Scientist: The target is a RelE/ParE family type II toxin-antitoxin toxin from Levilactobacillus parabrevis: MEFQYYDWEEFKRFLNSLPNKDATELTELIFKIQKVGFSFSAKQQWIKKLSQNLYEIRSRRANNIQRVVYFHVENHIFVISHGFTKKTNKIPLHEINKAKRRKVIYLTRKDLHND

The starting nanobody, numbered sequentially, is: EVQLVESGGGLVQPGGSLRLSCAASGVTYGIYTTGWFRQAPGKGREFVATHEPRFLGGRTNYADSVKGRFTISRDNAGNSVYLQMNSLRAEDTAVYYCLFRSVLSPSSSDEYDYWGQGTQVTVSS

In silico complex, binder last:
């Protein structure tokens, strides 16, 4: 798996806003997922499907409340929509809707470039 | 806001030593490869050294021109990066820049995420 970013500057700001230990664990997890791929990562419960072509990355560390949402583009290429800090037991609907909007925008623009 | 501030530069005689420091604020230092570049008057930027984050094995890499004389290190507790420069030579005279690059940086982005403003090192008799 190879991760690209819908908005790299935004994602950097998110990571820089986290305590160093939390950011390091999340970054290490993203790096591992890219190396080992989807099937192994799903077995490790590092990723979870949210809806059609929308997935979350979740750390297994106790009390970790950071989440990253991504979608598949083509082949081995995946795009991270954004990261956020989970404040409740459920992912807020606005975070899911943000990712769905970014997915549509990104895939529409990619199709125009391929024409 | 991310800020990288270099210090420890100055005037030193050939054969002398200096220790450069880079203090970082506004970053989660554990997710960056860190390093040093230098630029002499009228020349392009030259790679000096890099240090990978601990979770990637903490590997160091050096330009051939400084290998065995310079040592890069990190202070994980203090968000600081250091360059110990020994056996200094006139050709080491340059402005030295601290830099950070996220290990997650995409291949299409700039080579480095953050740069310092530089510190002058002058090696002269």
């Amino acid at each position: 798996m190879e991760f690209q970013y819908y908005d790299w500057e935004e994602f950097k700001r998110f990571l820089n806003s986290l305590p160093n230990k939390d950011a390091t664990e999340l970054t290490e997890l993203i790096f591992k997922i890219q190396k080992v791929g989807f099937s192994f990562s799903a077995k490790q419960q590092w990723i979870k499907k949210l809806s059609q072509n929308l997935y979350e990355i979740r750390s297994r560390r106790a009390n970790n409340i950071q989440r990253v949402v991504y979608f598949h583009v083509e082949n081995h290429i995946f795009v991270i929509s954004h990261g956020f800090t989970k404040k409740t037991n459920k992912i807020p609907l606005h975070e899911i809707n943000k990712a769905k909007r970014r997915k549509v925008i990104y895939l529409t623009r990619k199709d125009l470039h391929n024409d | 806001e991310v800020q990288l501030v270099e210090s420890g530069g100055g005037l030193v005689q050939p054969g002398g030593s200096l220790r450069l420091s880079c203090a970082a604020s506004g970053v989660t230092y554990g997710i960056y490869t860190t390093g040093w570049f230098r630029q002499a008057p009228g020349k392009g930027r030259e790679f000096v050294a890099t240090h990978e984050p601990r979770f990637l094995g903490g590997r160091t890499n050096y330009a051939d021109s400084v290998k065995g004389r310079f040592t890069i290190s990190r202070d994980n507790a203090g968000n600081s990066v250091y360059l110990q420069m020994n056996s200094l030579r006139a050709e080491d005279t340059a402005v030295y820049y601290c830099l950070f690059r996220s290990v997650l940086s995409p291949s299409s982005s700039d080579e480095y995420d953050y740069w310092g403003q530089g510190t002058q090192v002058t090696v002269s008799s």

All structures and binding outcomes here are computed, with no experimental confirmation.

Does mutating the nanobody's Tyr32 to Leu damage predicted binding?

Colleague: It does, severely. This CDR1 tyrosine hydrogen-bonds to the target's Asn16. Leucine's side chain cannot, which may explain why no reliable complex emerges.

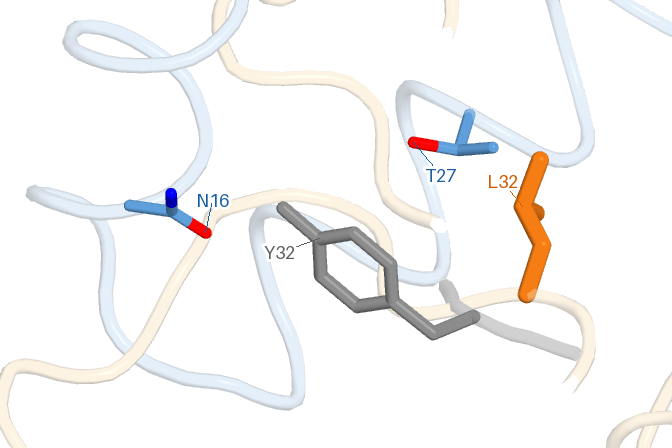
Tyr32 to Leu, overlaid on the earlier pose near target Asn16 and Thr27, with the old side chain gray, the new orange and target residues blue. Dashes in these pictures mark polar contacts in a single prediction; the discussion ignores those that don't recur across predictions.

Scientist: How would you characterise Leu104 to Met with Asp113 to Ser, both in CDR3?

Colleague: Predicted binding is greatly impaired, and the pose is uncertain. Leu104 sits against the target's Trp8, Thr27 and Ile30, while Asp113 hydrogen-bonds to that Trp8 and forms a salt bridge with its Lys12. Serine removes the charge, but either mutation could be responsible.

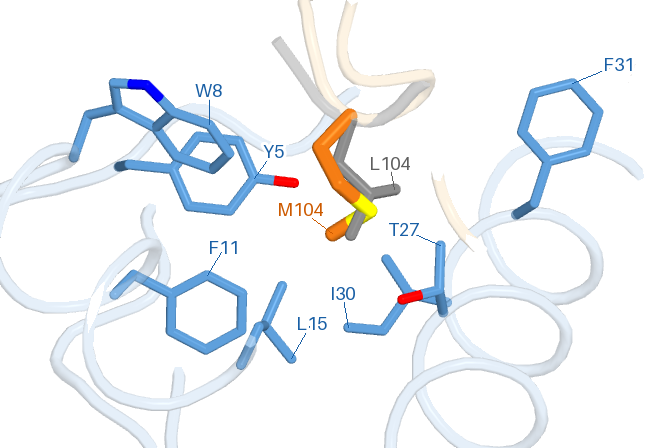
Leu104 to Met near target Trp8, Thr27 and Ile30.

Scientist: Should I prioritize Val103 to Pro?

Colleague: Yes, predicted binding rises, making this the baseline. Valine only grazes the target's Thr27 and Phe31, whereas proline rests against both, and the nanobody's Phe55 gains contact with target Thr24. The ring may hold CDR3 in a shape that suits this helix.

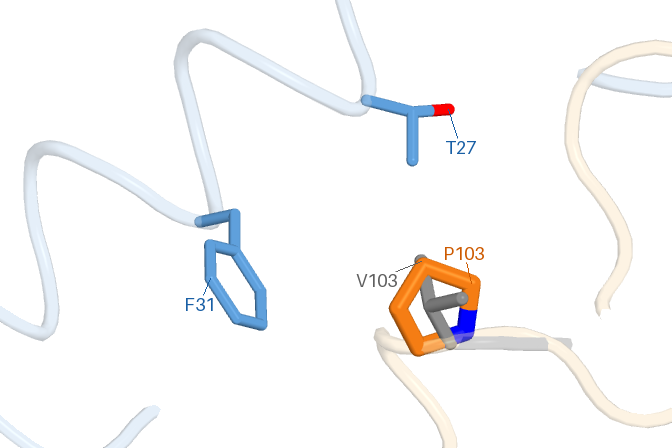
Val103 to Pro beside target Thr27 and Phe31.

Scientist: Is Phe55 to Tyr, in CDR2, expected to increase affinity?

Colleague: No, a decrease is expected. Both rings lie against the target's Thr24, Thr27 and Glu28, so the contacts don't explain it. Perhaps the added hydroxyl is costly to bury.

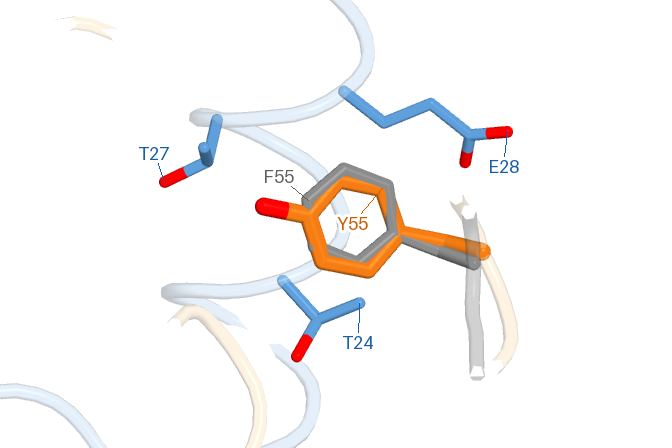
Phe55 to Tyr beside target Thr24, Thr27 and Glu28.

Scientist: Tell me whether Leu104 to Ile with Asp110 to Tyr raises predicted binding.

Colleague: It does, and both join the baseline. Ile104 loses the target's Trp8 but keeps the backbone hydrogen bond to its Tyr5 and the packing with its Thr27, Ile30 and Phe31. Nanobody position 110 makes no lasting contact either way. Isoleucine may suit this largely nonpolar patch, though neither mutation can be credited alone.

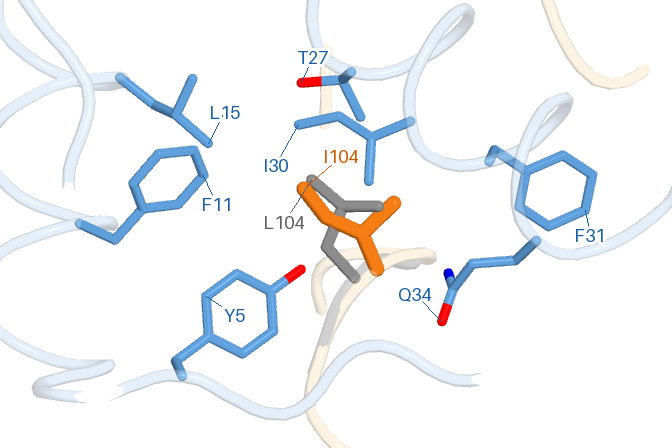
Leu104 to Ile near target Tyr5, Thr27, Ile30 and Phe31.

Scientist: Do Ile31 to Tyr and Ser105 to Ile together damage binding?

Colleague: They do, sharply, in the prediction, leaving no dependable pose. The nanobody's Ile31 nestles among target Leu15, Ala23, Thr24 and Thr27, and its Ser105 touches target Trp8. Both replacements are bulkier, so either might crowd the interface.

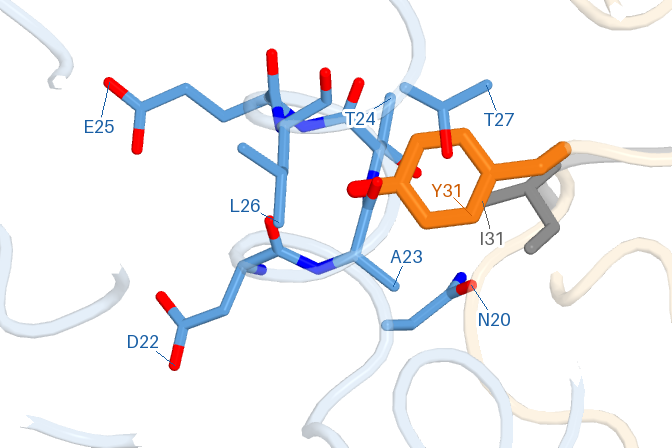
Ile31 to Tyr, overlaid on the earlier pose near target Ala23, Thr24 and Thr27.

Scientist: What is the outcome of Thr28 to Pro with Ile31 to Phe?

Colleague: Impaired binding is predicted. Thr28 hydrogen-bonds to the target's backbone at Leu15, Asn16 and Leu18, and its own backbone also bonds to that Asn16. Proline, with neither hydroxyl nor backbone NH, loses all these bonds. The nanobody's new phenylalanine also misses target Leu15, so both may contribute.

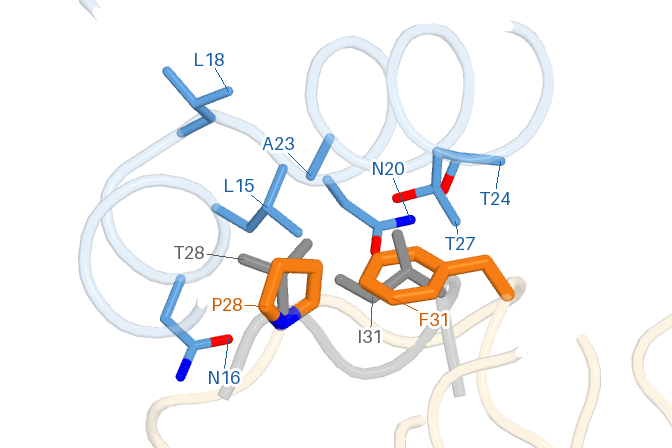
Thr28 to Pro and Ile31 to Phe near target Leu15, Asn16, Leu18 and Ala23.

Scientist: Should I prioritize Phe55 to Tyr combined with Ser107 to Trp?

Colleague: No, predicted binding falls steeply, with no trustworthy pose. Tyr55 was already unfavorable alone. Replacing Ser107, which hydrogen-bonds to the target's Glu2, with a large ring may add to the harm.

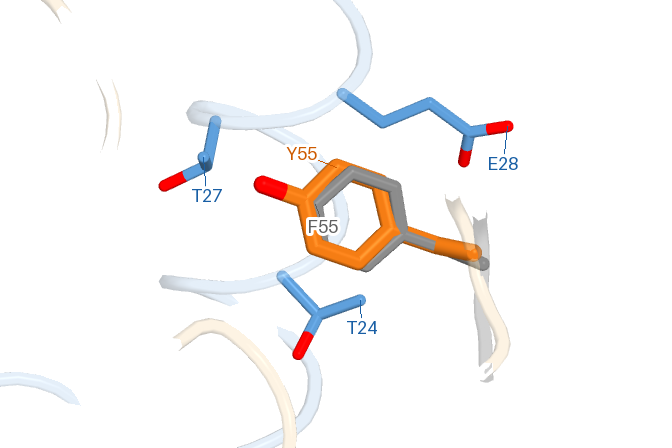
Phe55 to Tyr, overlaid on the earlier pose near target Thr24, Thr27 and Glu28.

Scientist: Would you expect higher affinity from Tyr29 to Asp with Tyr32 to Ser?

Colleague: No, a large decrease is expected, and the placement is uncertain. Tyr29 only brushes the target's Asn20, whereas Tyr32 bonds to its Asn16. Serine is probably too short to substitute, though the new charge at nanobody position 29 could also matter.

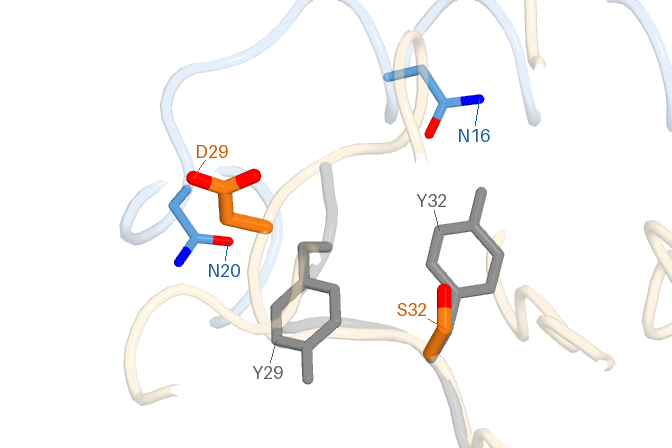
Tyr29 to Asp and Tyr32 to Ser, overlaid on the earlier pose near target Asn16 and Asn20.

Scientist: Does Tyr32 to Met with Tyr114 to Trp raise predicted binding?

Colleague: It doesn't; it lowers it. Both tyrosines hydrogen-bond to the target's Asn16, and neither replacement does. Met32 has no stable contact, while Trp114 retains only the packing against target Lys12. The nanobody's Thr28 also loses bonds, suggesting that this polar network is interdependent.

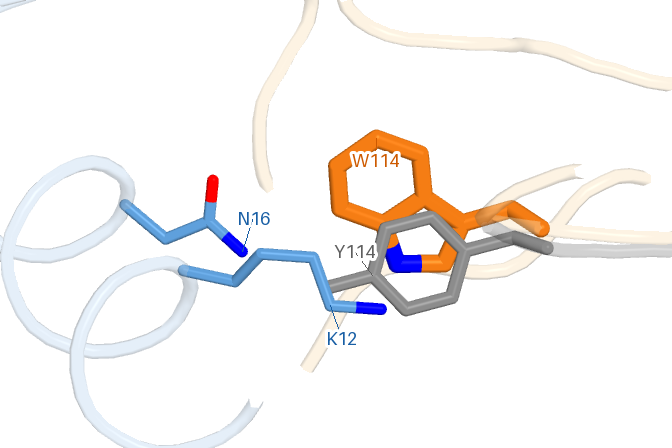
Tyr114 to Trp beside target Lys12 and Asn16.

Scientist: Assess whether Tyr29 to Phe with Ser107 to His damages binding.

Colleague: It doesn't; predicted binding improves, and both enter the baseline. Phe29 skims the target's Asn20, as tyrosine did. His107 gives up serine's bond to target Glu2 and scarcely reaches target Trp8. These contacts don't account for the gain or show which mutation provides it.

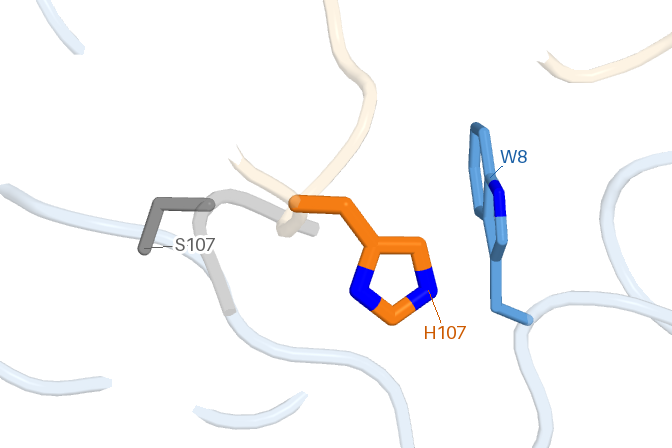
Ser107 to His near target Trp8, with the old binder overlaid on the new pose.

Scientist: How would you characterise Ile31 to Leu?

Colleague: Predicted binding is greatly impaired. Leucine keeps the target's Thr24 and Thr27 but loses its Leu15 and Ala23, and the nanobody's Thr28 loses bonds to target Leu15 and Asn16. The two side chains are the same size, so isoleucine's branching near the backbone probably matters for seating CDR1.

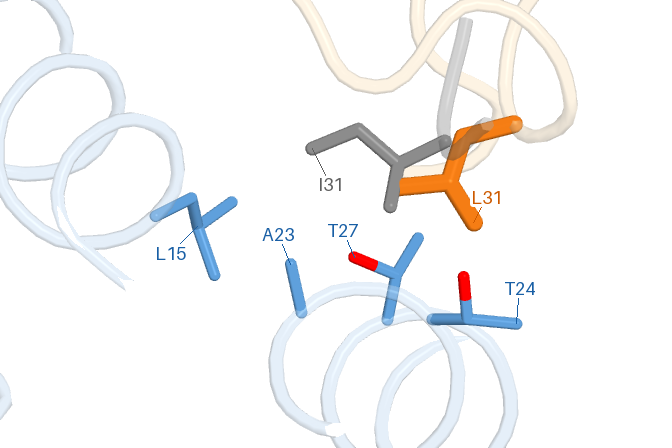
Ile31 to Leu among target Leu15, Ala23, Thr24 and Thr27.

Scientist: Is Gly26 to Thr with Ser102 to Tyr worth prioritizing?

Colleague: No, predicted binding drops a long way. Nanobody position 26 remains marginal to target Asn16. Tyr102 keeps serine's contact with target Trp8 and adds target Leu15, but the nanobody's Thr28 loses bonds to the target's backbone. Either the bulky ring or the loss of glycine's flexibility might shift CDR1.

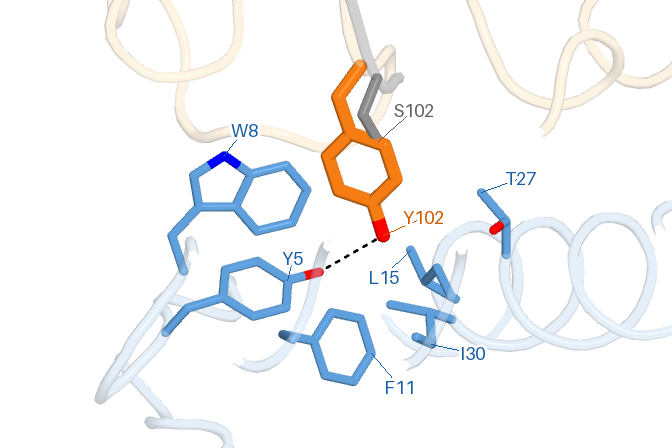
Ser102 to Tyr near target Trp8 and Leu15.

Scientist: Is Tyr32 to Trp with Ile104 to Met expected to increase affinity?

Colleague: No, a decrease is expected. Trp32 preserves the bond to target Asn16 and reaches target Lys12. Met104 touches target Trp8 but loses the backbone bond to target Tyr5, and the nanobody's Pro103 and Pro106 each lose a contact. CDR3 may sit less well, though the two effects can't be separated.

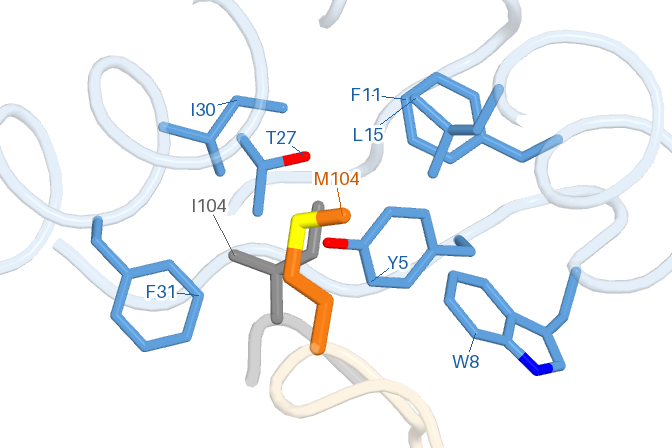
Ile104 to Met near target Tyr5, Trp8, Thr27, Ile30 and Phe31.

Scientist: Tell me whether Gly30 to Gln with Tyr32 to Gln raises predicted binding.

Colleague: It lowers it. Gln30 trades glycine's backbone bond to target Asn20 for a hydrogen bond to target Thr24. Gln32, although polar, loses target Asn16, and the nanobody's Thr28 again sheds bonds. The new bond apparently cannot offset these losses.

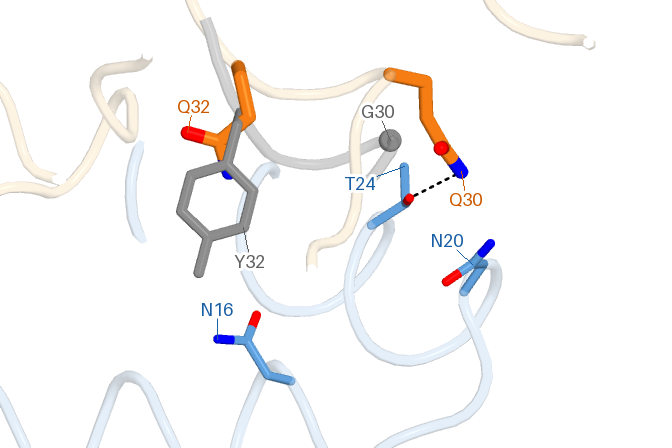
Gly30 to Gln and Tyr32 to Gln near target Asn16, Asn20 and Thr24.

Scientist: Does Ile31 to Thr with Ser102 to Thr damage predicted binding?

Colleague: It does, heavily, and no convincing pose remains. Threonine branches like isoleucine but is smaller and polar, probably a poor match for target Leu15 and Ala23. Thr102 adds a methyl where serine meets target Trp8, which could also contribute.

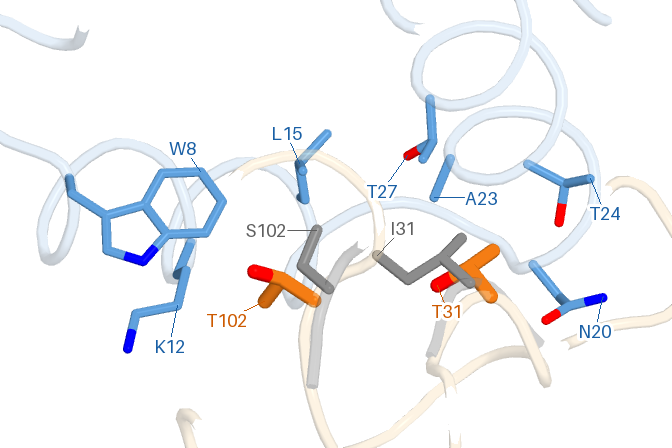
Ile31 to Thr and Ser102 to Thr, overlaid on the earlier pose near target Trp8, Leu15 and Ala23.

Scientist: Which design is best overall?

Colleague: The one carrying Tyr29 to Phe, Val103 to Pro, Leu104 to Ile, Ser107 to His and Asp110 to Tyr. It has a confidently modelled interface and is predicted to bind far better than the starting nanobody: EVQLVESGGGLVQPGGSLRLSCAASGVTFGIYTTGWFRQAPGKGREFVATHEPRFLGGRTNYADSVKGRFTISRDNAGNSVYLQMNSLRAEDTAVYYCLFRSPISPHSSYEYDYWGQGTQVTVSS

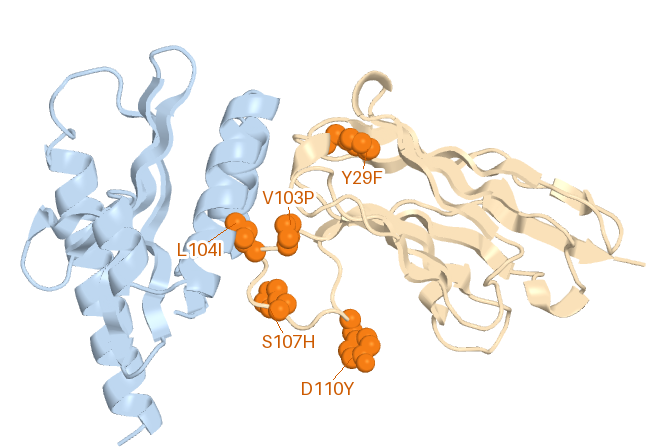
The final complex, with the target pale blue, the nanobody pale orange and the mutated side chains as orange spheres.

Scientist: What does this target want from a binder?

Colleague: The predictions favor hydrogen-bonding side chains around the target's Asn16, supplied by the nanobody's Thr28, Tyr32 and Tyr114, with its Gly30 backbone bonding to target Asn20. Beside them, nanobody position 31 wants isoleucine's particular nonpolar shape.

Around the target's Thr27, Ile30 and Phe31, they favor hydrophobic packing from the nanobody's Phe55, Leu56, Pro103 and Ile104, the last keeping its backbone bond to target Tyr5. The best design also retains small serines at 102 and 105 against target Trp8, and acidic Asp113 opposite target Lys12, although those were only changed in pairs.

The predictions argue against replacing the nanobody's Ile31 or Tyr32, adding a hydroxyl to its Phe55, or gaining contacts at the expense of Thr28's hydrogen bonds to the target's backbone.